Student: The target is a dual OB-containing domain-containing protein from Gammaproteobacteria, possibly just one domain of it.

Target sequence: MPSVQIVILAKSVKHGEHCVAGKCISTRRWYRPVSNLAGAELNHNQVMYRNIHGTYSVRPLQKIQMSFLQHAPLIHQPDNYLIDGIMWQQKYKINLDELD

Starting nanobody, numbered sequentially along the chain: QVQLVESGGGLVQAGGSLRLSCAASGYTSSIAFMGWYRQAPGKERELVAGIVYGDNKLYYADSVKGRFTISRDNAKNTVYLQMNSLKPEDTAVYYCAARLYDDISTMYWGQGTQVTVSS

Co-folded model of the target and the binder:
Amino acid sequence: MPSVQIVILAKSVKHGEHCVAGKCISTRRWYRPVSNLAGAELNHNQVMYRNIHGTYSVRPLQKIQMSFLQHAPLIHQPDNYLIDGIMWQQKYKINLDELD
Amino acid sequence: QVQLVESGGGLVQAGGSLRLSCAASGYTSSIAFMGWYRQAPGKERELVAGIVYGDNKLYYADSVKGRFTISRDNAKNTVYLQMNSLKPEDTAVYYCAARLYDDISTMYWGQGTQVTVSS
């Protein structure tokens, strides 16, 4: 059940439905988050991420940590992954050695 | 430390029923997801049923819809899987899984409980 860091490469919104896709920075695999096993797109709340400053919707070229319940491929959409409903995260590590 | 304790597995004849339980303890933040995965020999672990705690959204694998029901007891952080009309293809090790809000990089797993459905 993957949790991966993804660079967002595509985002679109049509009639309140959000399509997001990107690549895992370590494996270079595509991830397209979906809200059900039939490949349904996401609502506004499901494309939000949190960092130390607040909560925002994802934008292209951001590095976003996402968690999933499973790979959920369709014939025409092999990179679908079922979301677990947990808000995504954009973490940057504060290195305590850098604060000295 | 997070612990997930499964119970309720066993041997049952086709058409029969079993009820699995999973109790979660040792978590330091709120549970975001609990669910059941299964793994048959030679196959990948697959989601069977899950509950997303924030909105109580339920997920079921297509192969179990109408036969299995996931539920939870909020007071005890326990989830149940009622498995009815069991088939030999339901034979697998069933794992309880949980994810917490404060660390989405980790899925916590139980040790698994064997379910064997004989014809």

Tutor: Every structure and change in binding here is predicted by computation, with no measurement to confirm it.

Student: In the model, does the binder swap R99K tighten or loosen the complex?

Tutor: It tightens the modelled complex and becomes the incumbent. In CDR3, arginine forms a salt bridge with target D84, hydrogen-bonds to the M1 and F68 backbones, and touches S67 and I86. Lysine keeps only D84, salt bridge included, while binder S105 gains a hydrogen bond to target S3. The charge pair may be what matters, though the contacts don't explain the gain.

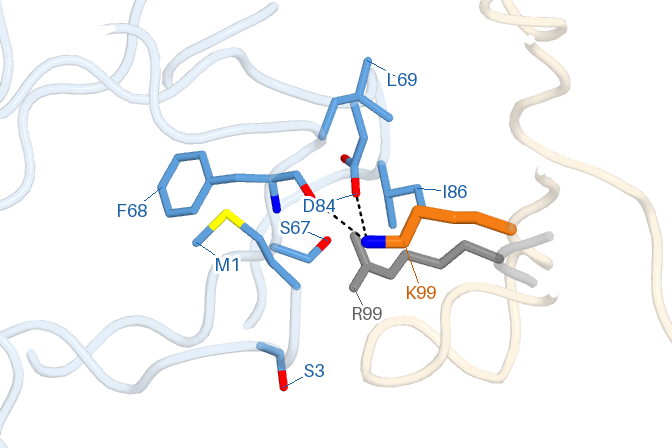
R99K near target D84, M1 and F68, with the old side chain gray, the new one orange and target residues blue. Throughout, dashed lines are the polar contacts of just the one model drawn; a bond that most other predictions lack is treated as absent in the text.

Student: Should K57S+Y101R+I104V go into affinity maturation?

Tutor: It's optional; predicted binding barely moves, so the incumbent stays. CDR2 position 57 loses its hydrogen bond to the target's S35 backbone. In CDR3, position 101 still grazes target I86, and the shorter V104 keeps I86 but loses S3 and S67. Those lost contacts seem dispensable in this combination.

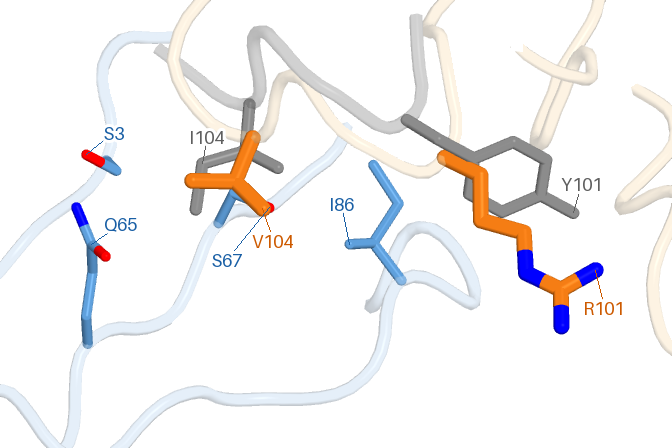
I104V and Y101R beside target S3, S67 and I86.

Student: What does F33L+L100R+I104L do to affinity?

Tutor: It lowers predicted affinity sharply, leaving no reliable binding pose. The mutant removes the CDR1 ring lying against target L69, puts a charge near hydrophobic I86, and reshapes the side chain touching S3, S67 and I86. Any of these could be responsible.

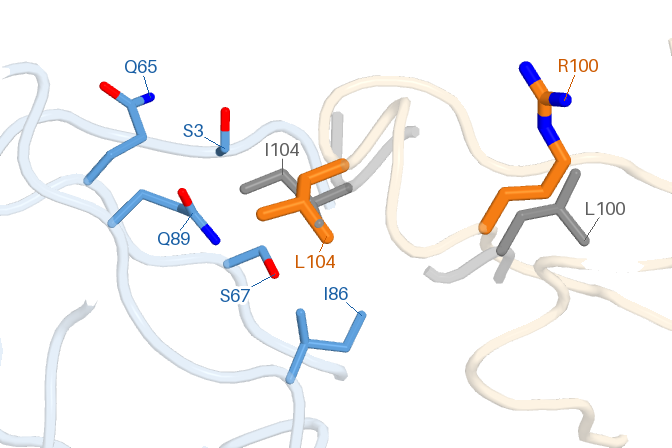
I104L and L100R near target S3, S67 and I86.

Student: Suppose A32V+Y59K+L100S were present. Would the nanobody bind more poorly?

Tutor: Yes, the prediction is poorer. V32 still meets target I86, and S100 still skims it. In CDR2, Y59 touches target N36, L69 and L82 and hydrogen-bonds to the I83 backbone; lysine keeps only L82 and bonds to the S35 backbone instead. A charge may suit those leucines badly, but its effect isn't isolated.

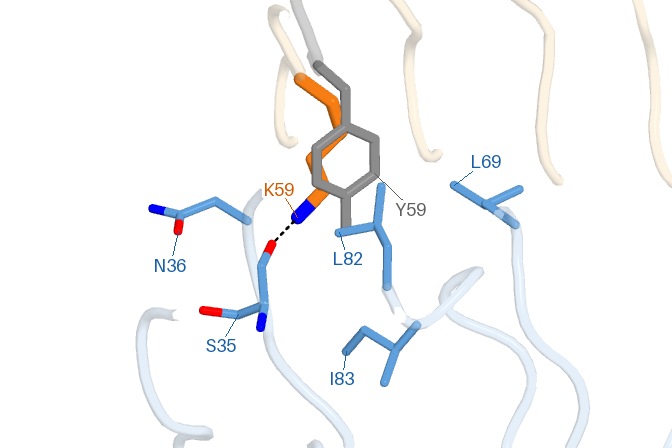
Y59K among target S35, N36, L69, L82 and I83.

Student: Is F33L+Y59F+Y101D neutral for binding?

Tutor: No, it's predicted to be very detrimental, and the model cannot place the binder with confidence. F59 lacks the hydroxyl for bonding to target I83, D101 brings a charge near I86, and the ring against L69 is gone. F33L has now appeared in both mutants without a pose, which is suggestive but not proof.

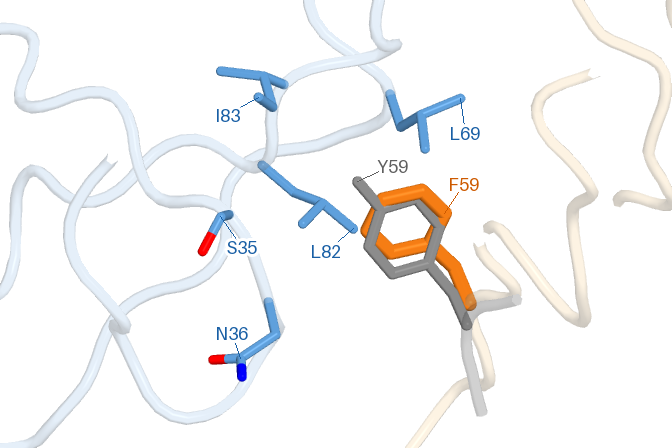
Y59F near target L69, L82 and I83.

Student: Does F33Y alone tighten or loosen the modelled complex?

Tutor: It loosens it greatly, and no dependable pose emerges. Tyrosine merely adds a hydroxyl to the ring touching target L69. I infer a snug, nonpolar site with little tolerance for a polar tip.

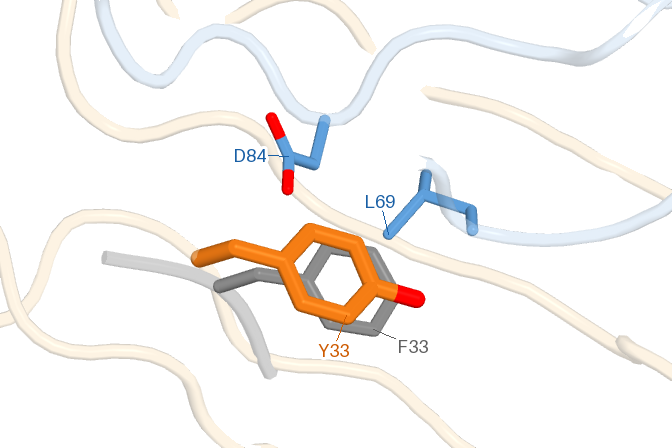
F33Y beside target L69 and D84.

Student: Is Y101R by itself worth taking into maturation?

Tutor: It's optional; predicted binding is about the same, and the incumbent stands. Either side chain only brushes target I86, suggesting a peripheral position. Binder I104 gains contacts with target Q65, M66 and the S67 backbone, to no evident benefit.

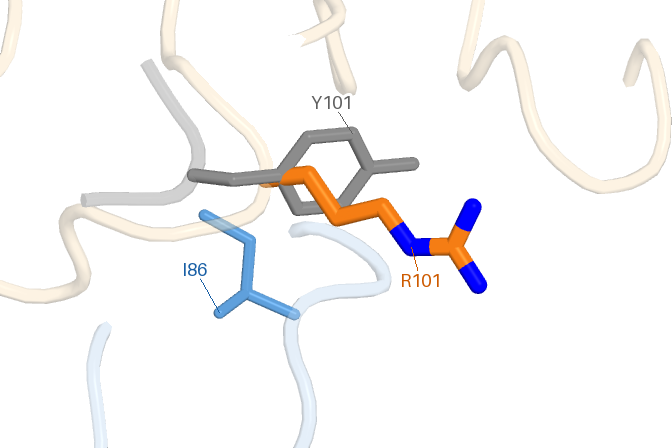
Y101R next to target I86.

Student: How does A32Y+V52R+L100I affect affinity?

Tutor: Predicted affinity falls steeply. Y32 keeps target I86 and adds a hydrogen bond to D84, but in CDR2, R52 only skims D84 and G85, where valine rested against D84. I100 drifts off I86, and binder I104 loses target S3 and S67. Two bulkier residues may crowd the D84 loop.

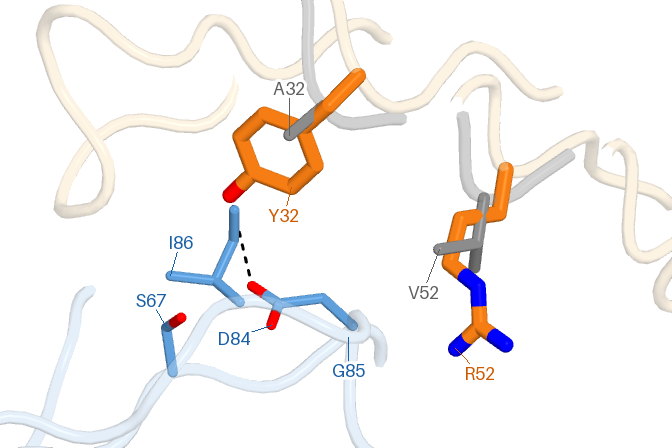
A32Y and V52R around target D84, G85 and I86.

Student: With K99N, would this be a poorer binder?

Tutor: Yes, far poorer in the prediction, with no trustworthy pose. Asparagine is shorter and uncharged, so it cannot replace lysine's salt bridge to target D84. Polarity alone appears insufficient.

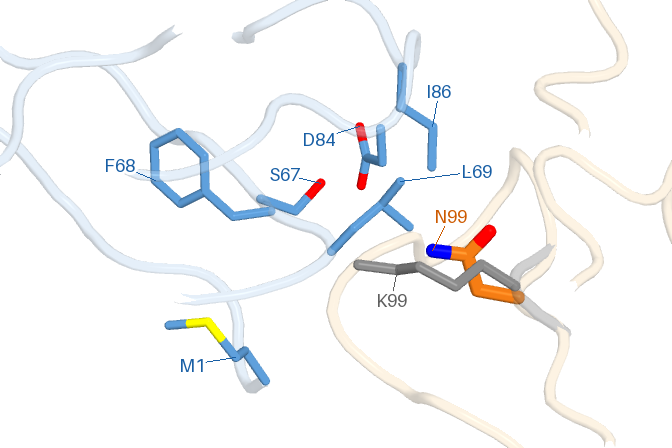
K99N overlaid on the incumbent's pose, near target D84.

Student: Would K99P be a neutral change?

Tutor: No, it's computed to be severely detrimental, again without a settled pose. Proline removes the charge facing target D84 and may also distort the base of CDR3.

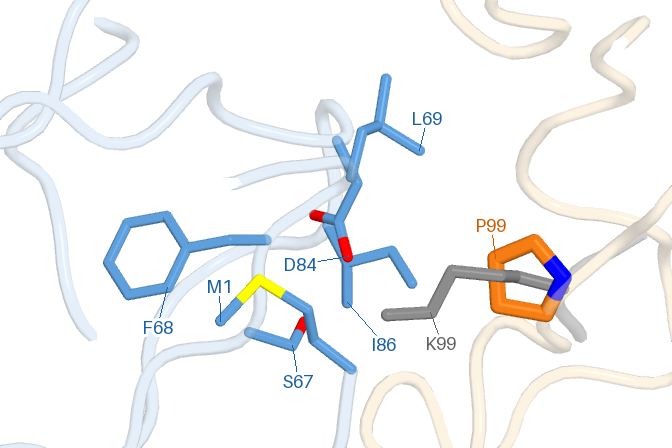
K99P overlaid on the incumbent's pose, near target D84 and I86.

Student: Does the complex get tighter or looser with S29Y+G54N+S105D?

Tutor: Tighter in the model, and all three swaps enter the incumbent. Position 29 in CDR1 stays clear of the target. N54 gives CDR2 a new hydrogen bond to the target's G85 backbone. In CDR3, serine bonded to target S3, and D105 now engages both its side chain and backbone, as suits a carboxylate. Binder M107 also reaches target L69. The new bonds plausibly help, but no swap can be credited alone.

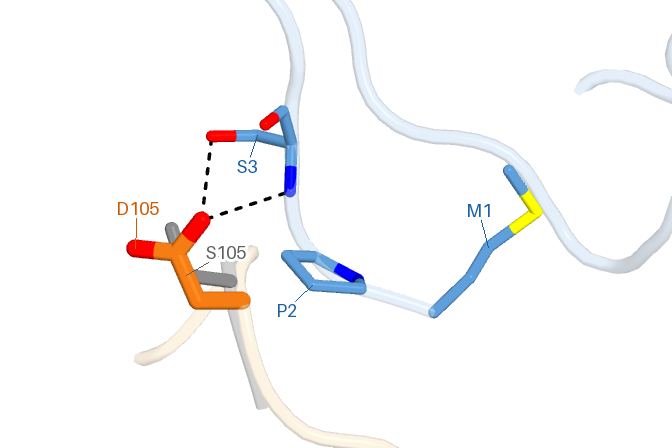
S105D beside target M1, P2 and S3.

Student: Should D105Y go into maturation?

Tutor: No; it's predicted to undermine binding badly. Tyrosine lies against target S3 and Q65 but loses aspartate's hydrogen bonds, and binder I104 also loses S3. This end of the target seems to prefer a small hydrogen-bonding partner to a bulky ring.

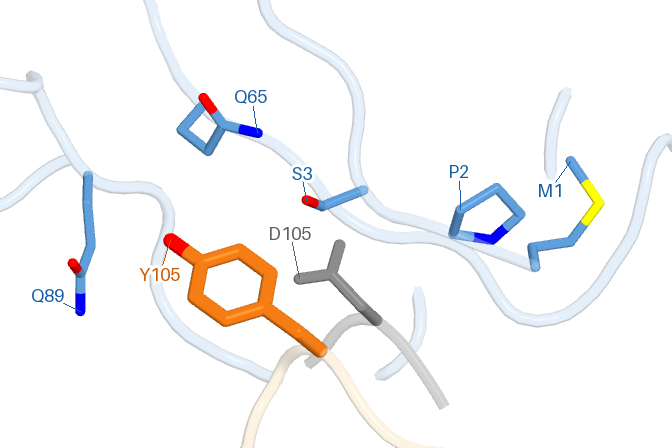
D105Y near target S3 and Q65.

Student: What happens to affinity with L100I+I104Y+D105F?

Tutor: It drops a long way in the prediction. I100 leaves target I86, and Y104 gives up I86 and hardly reaches S3. F105 spreads across S3, Q65, S67 and I86 without the hydrogen bonds. That fits the D105Y result, though the other swaps may contribute.

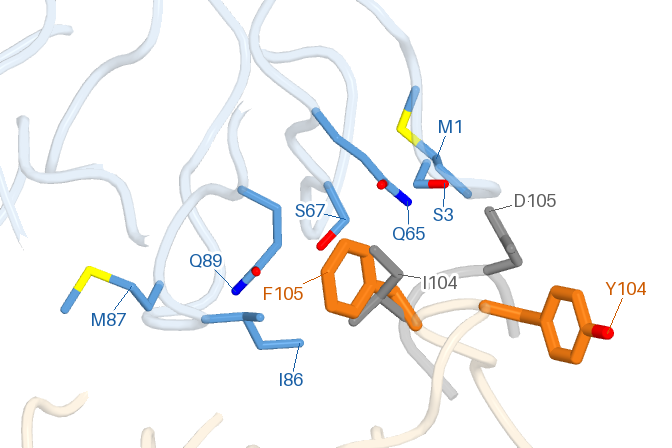
D105F and I104Y near target S3, Q65, S67 and I86.

Student: Suppose we had V52L. Would binding be poorer?

Tutor: No, it's predicted to be better, and this becomes the incumbent. Valine touches target D84, while leucine extends to G85 too. Binder N54 trades its hydrogen bond to G85 for simple contact. Glycine leaves the backbone exposed, so a slightly longer nonpolar side chain probably fits against it well.

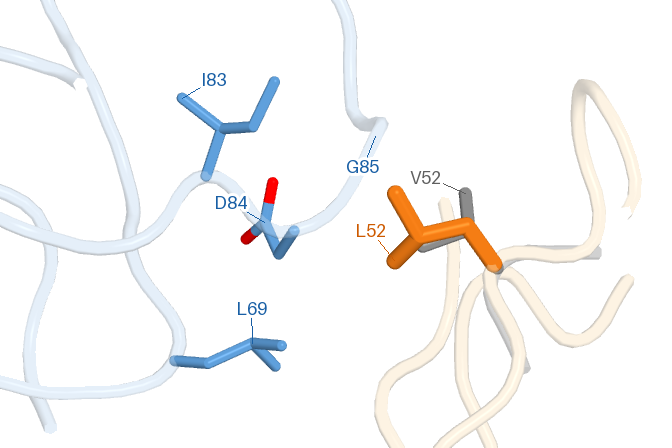
V52L beside target D84 and G85.

Student: Is Y59N neutral?

Tutor: Yes, roughly neutral in the prediction, so the incumbent keeps Y59. Asparagine gives up target L69, L82 and the I83 hydrogen bond, touching only N36. Binder framework residues Y37 and L47 also lose their hydrogen bonds to target L69 and Q70. The contacts don't explain why this costs so little.

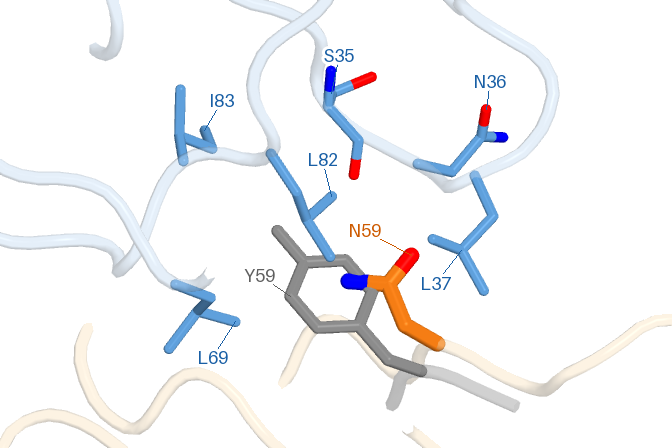
Y59N near target N36, L69, L82 and I83.

Student: Does K99V tighten or loosen things?

Tutor: It loosens the modelled complex drastically, leaving no credible pose. Valine offers neither reach nor charge to target D84. All three uncharged replacements fare alike, which points to the salt bridge as an anchor.

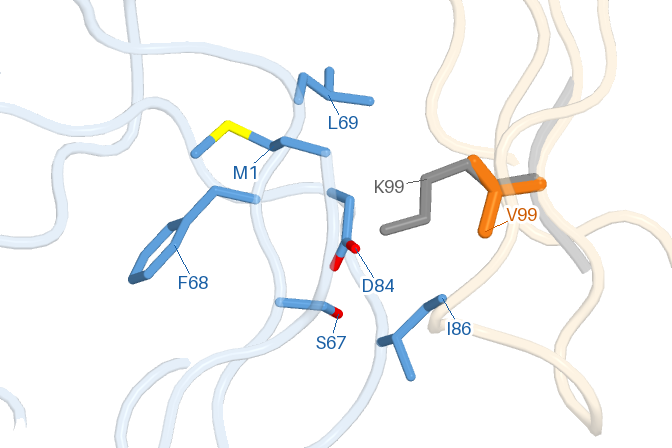
K99V overlaid on the incumbent's pose, near target D84.

Student: Does L52M belong in the maturation round?

Tutor: No; it's expected to weaken binding. Methionine keeps target D84 but shifts from G85 to L69, which binder Y59 stops touching. Leucine's branched shape may fit the loop better. The two framework hydrogen bonds also go, but Y59N loses those without penalty.

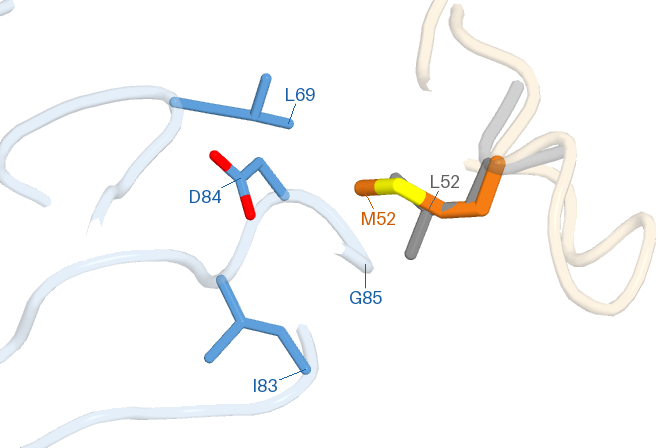
L52M among target L69, D84 and G85.

Student: What does F33Y+L52E+D55R do to affinity?

Tutor: It cuts predicted affinity heavily. Y33 still touches target L69, and R55 reaches N45, whereas aspartate made no lasting contact. E52 keeps D84 and G85 and bonds to the G85 backbone, but sets a negative charge beside acidic D84. Repulsion is plausible, although F33Y is very damaging even alone.

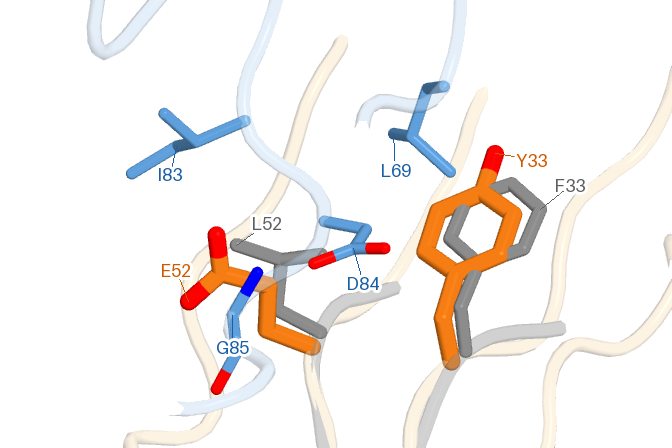
L52E and F33Y near target L69, D84 and G85.

Student: Would D55Y make it a poorer binder?

Tutor: Yes, poorer by prediction. This CDR2 position goes from no stable contact to touching target Q46, and the framework bonds to target L69 and Q70 disappear. Since that loss is tolerated with Y59N, the contacts leave the decline unexplained.

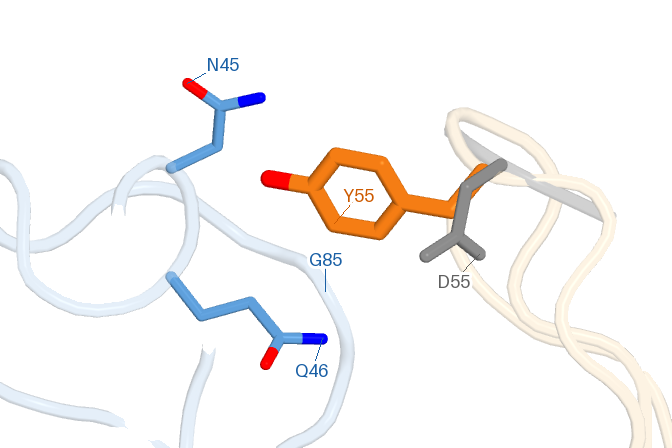
D55Y near target N45, Q46 and G85.

Student: Which design comes out best overall?

Tutor: The one carrying S29Y+V52L+G54N+R99K+S105D. It's predicted to bind far better than the start, with a confidently modelled interface.

Its sequence is: QVQLVESGGGLVQAGGSLRLSCAASGYTYSIAFMGWYRQAPGKERELVAGILYNDNKLYYADSVKGRFTISRDNAKNTVYLQMNSLKPEDTAVYYCAAKLYDDIDTMYWGQGTQVTVSS

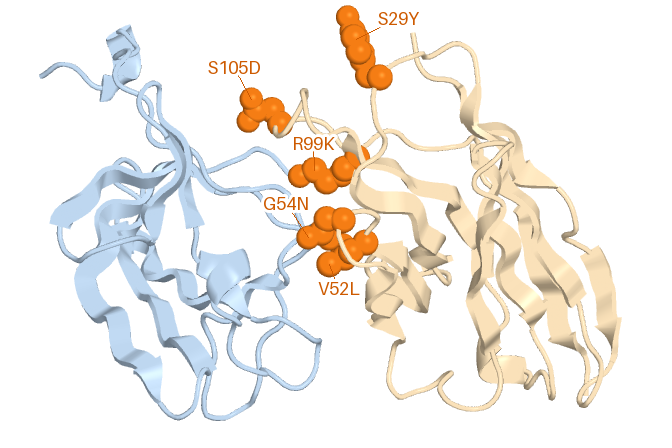
The final complex, with the target pale blue, the binder pale orange and side chains that differ from the start as orange spheres.

Student: So what does this target want from a binder?

Tutor: The predictions favor a positive charge at binder position 99, lysine over arginine, paired with target D84. They favor phenylalanine at 33 against target L69, leucine at 52 along D84 and G85, and a small hydrogen-bonding residue such as aspartate at 105 facing S3. Binder A32 and I104 supply nonpolar contact with target I86, and N54 touches G85, though none is tested alone. Position 101 tolerates arginine, and 59 tolerates asparagine.

They argue against uncharged residues at 99, tyrosine at 33 or 55, aromatics at 105 and methionine at 52. Charges at 52 also look unpromising, though they appear only alongside other swaps.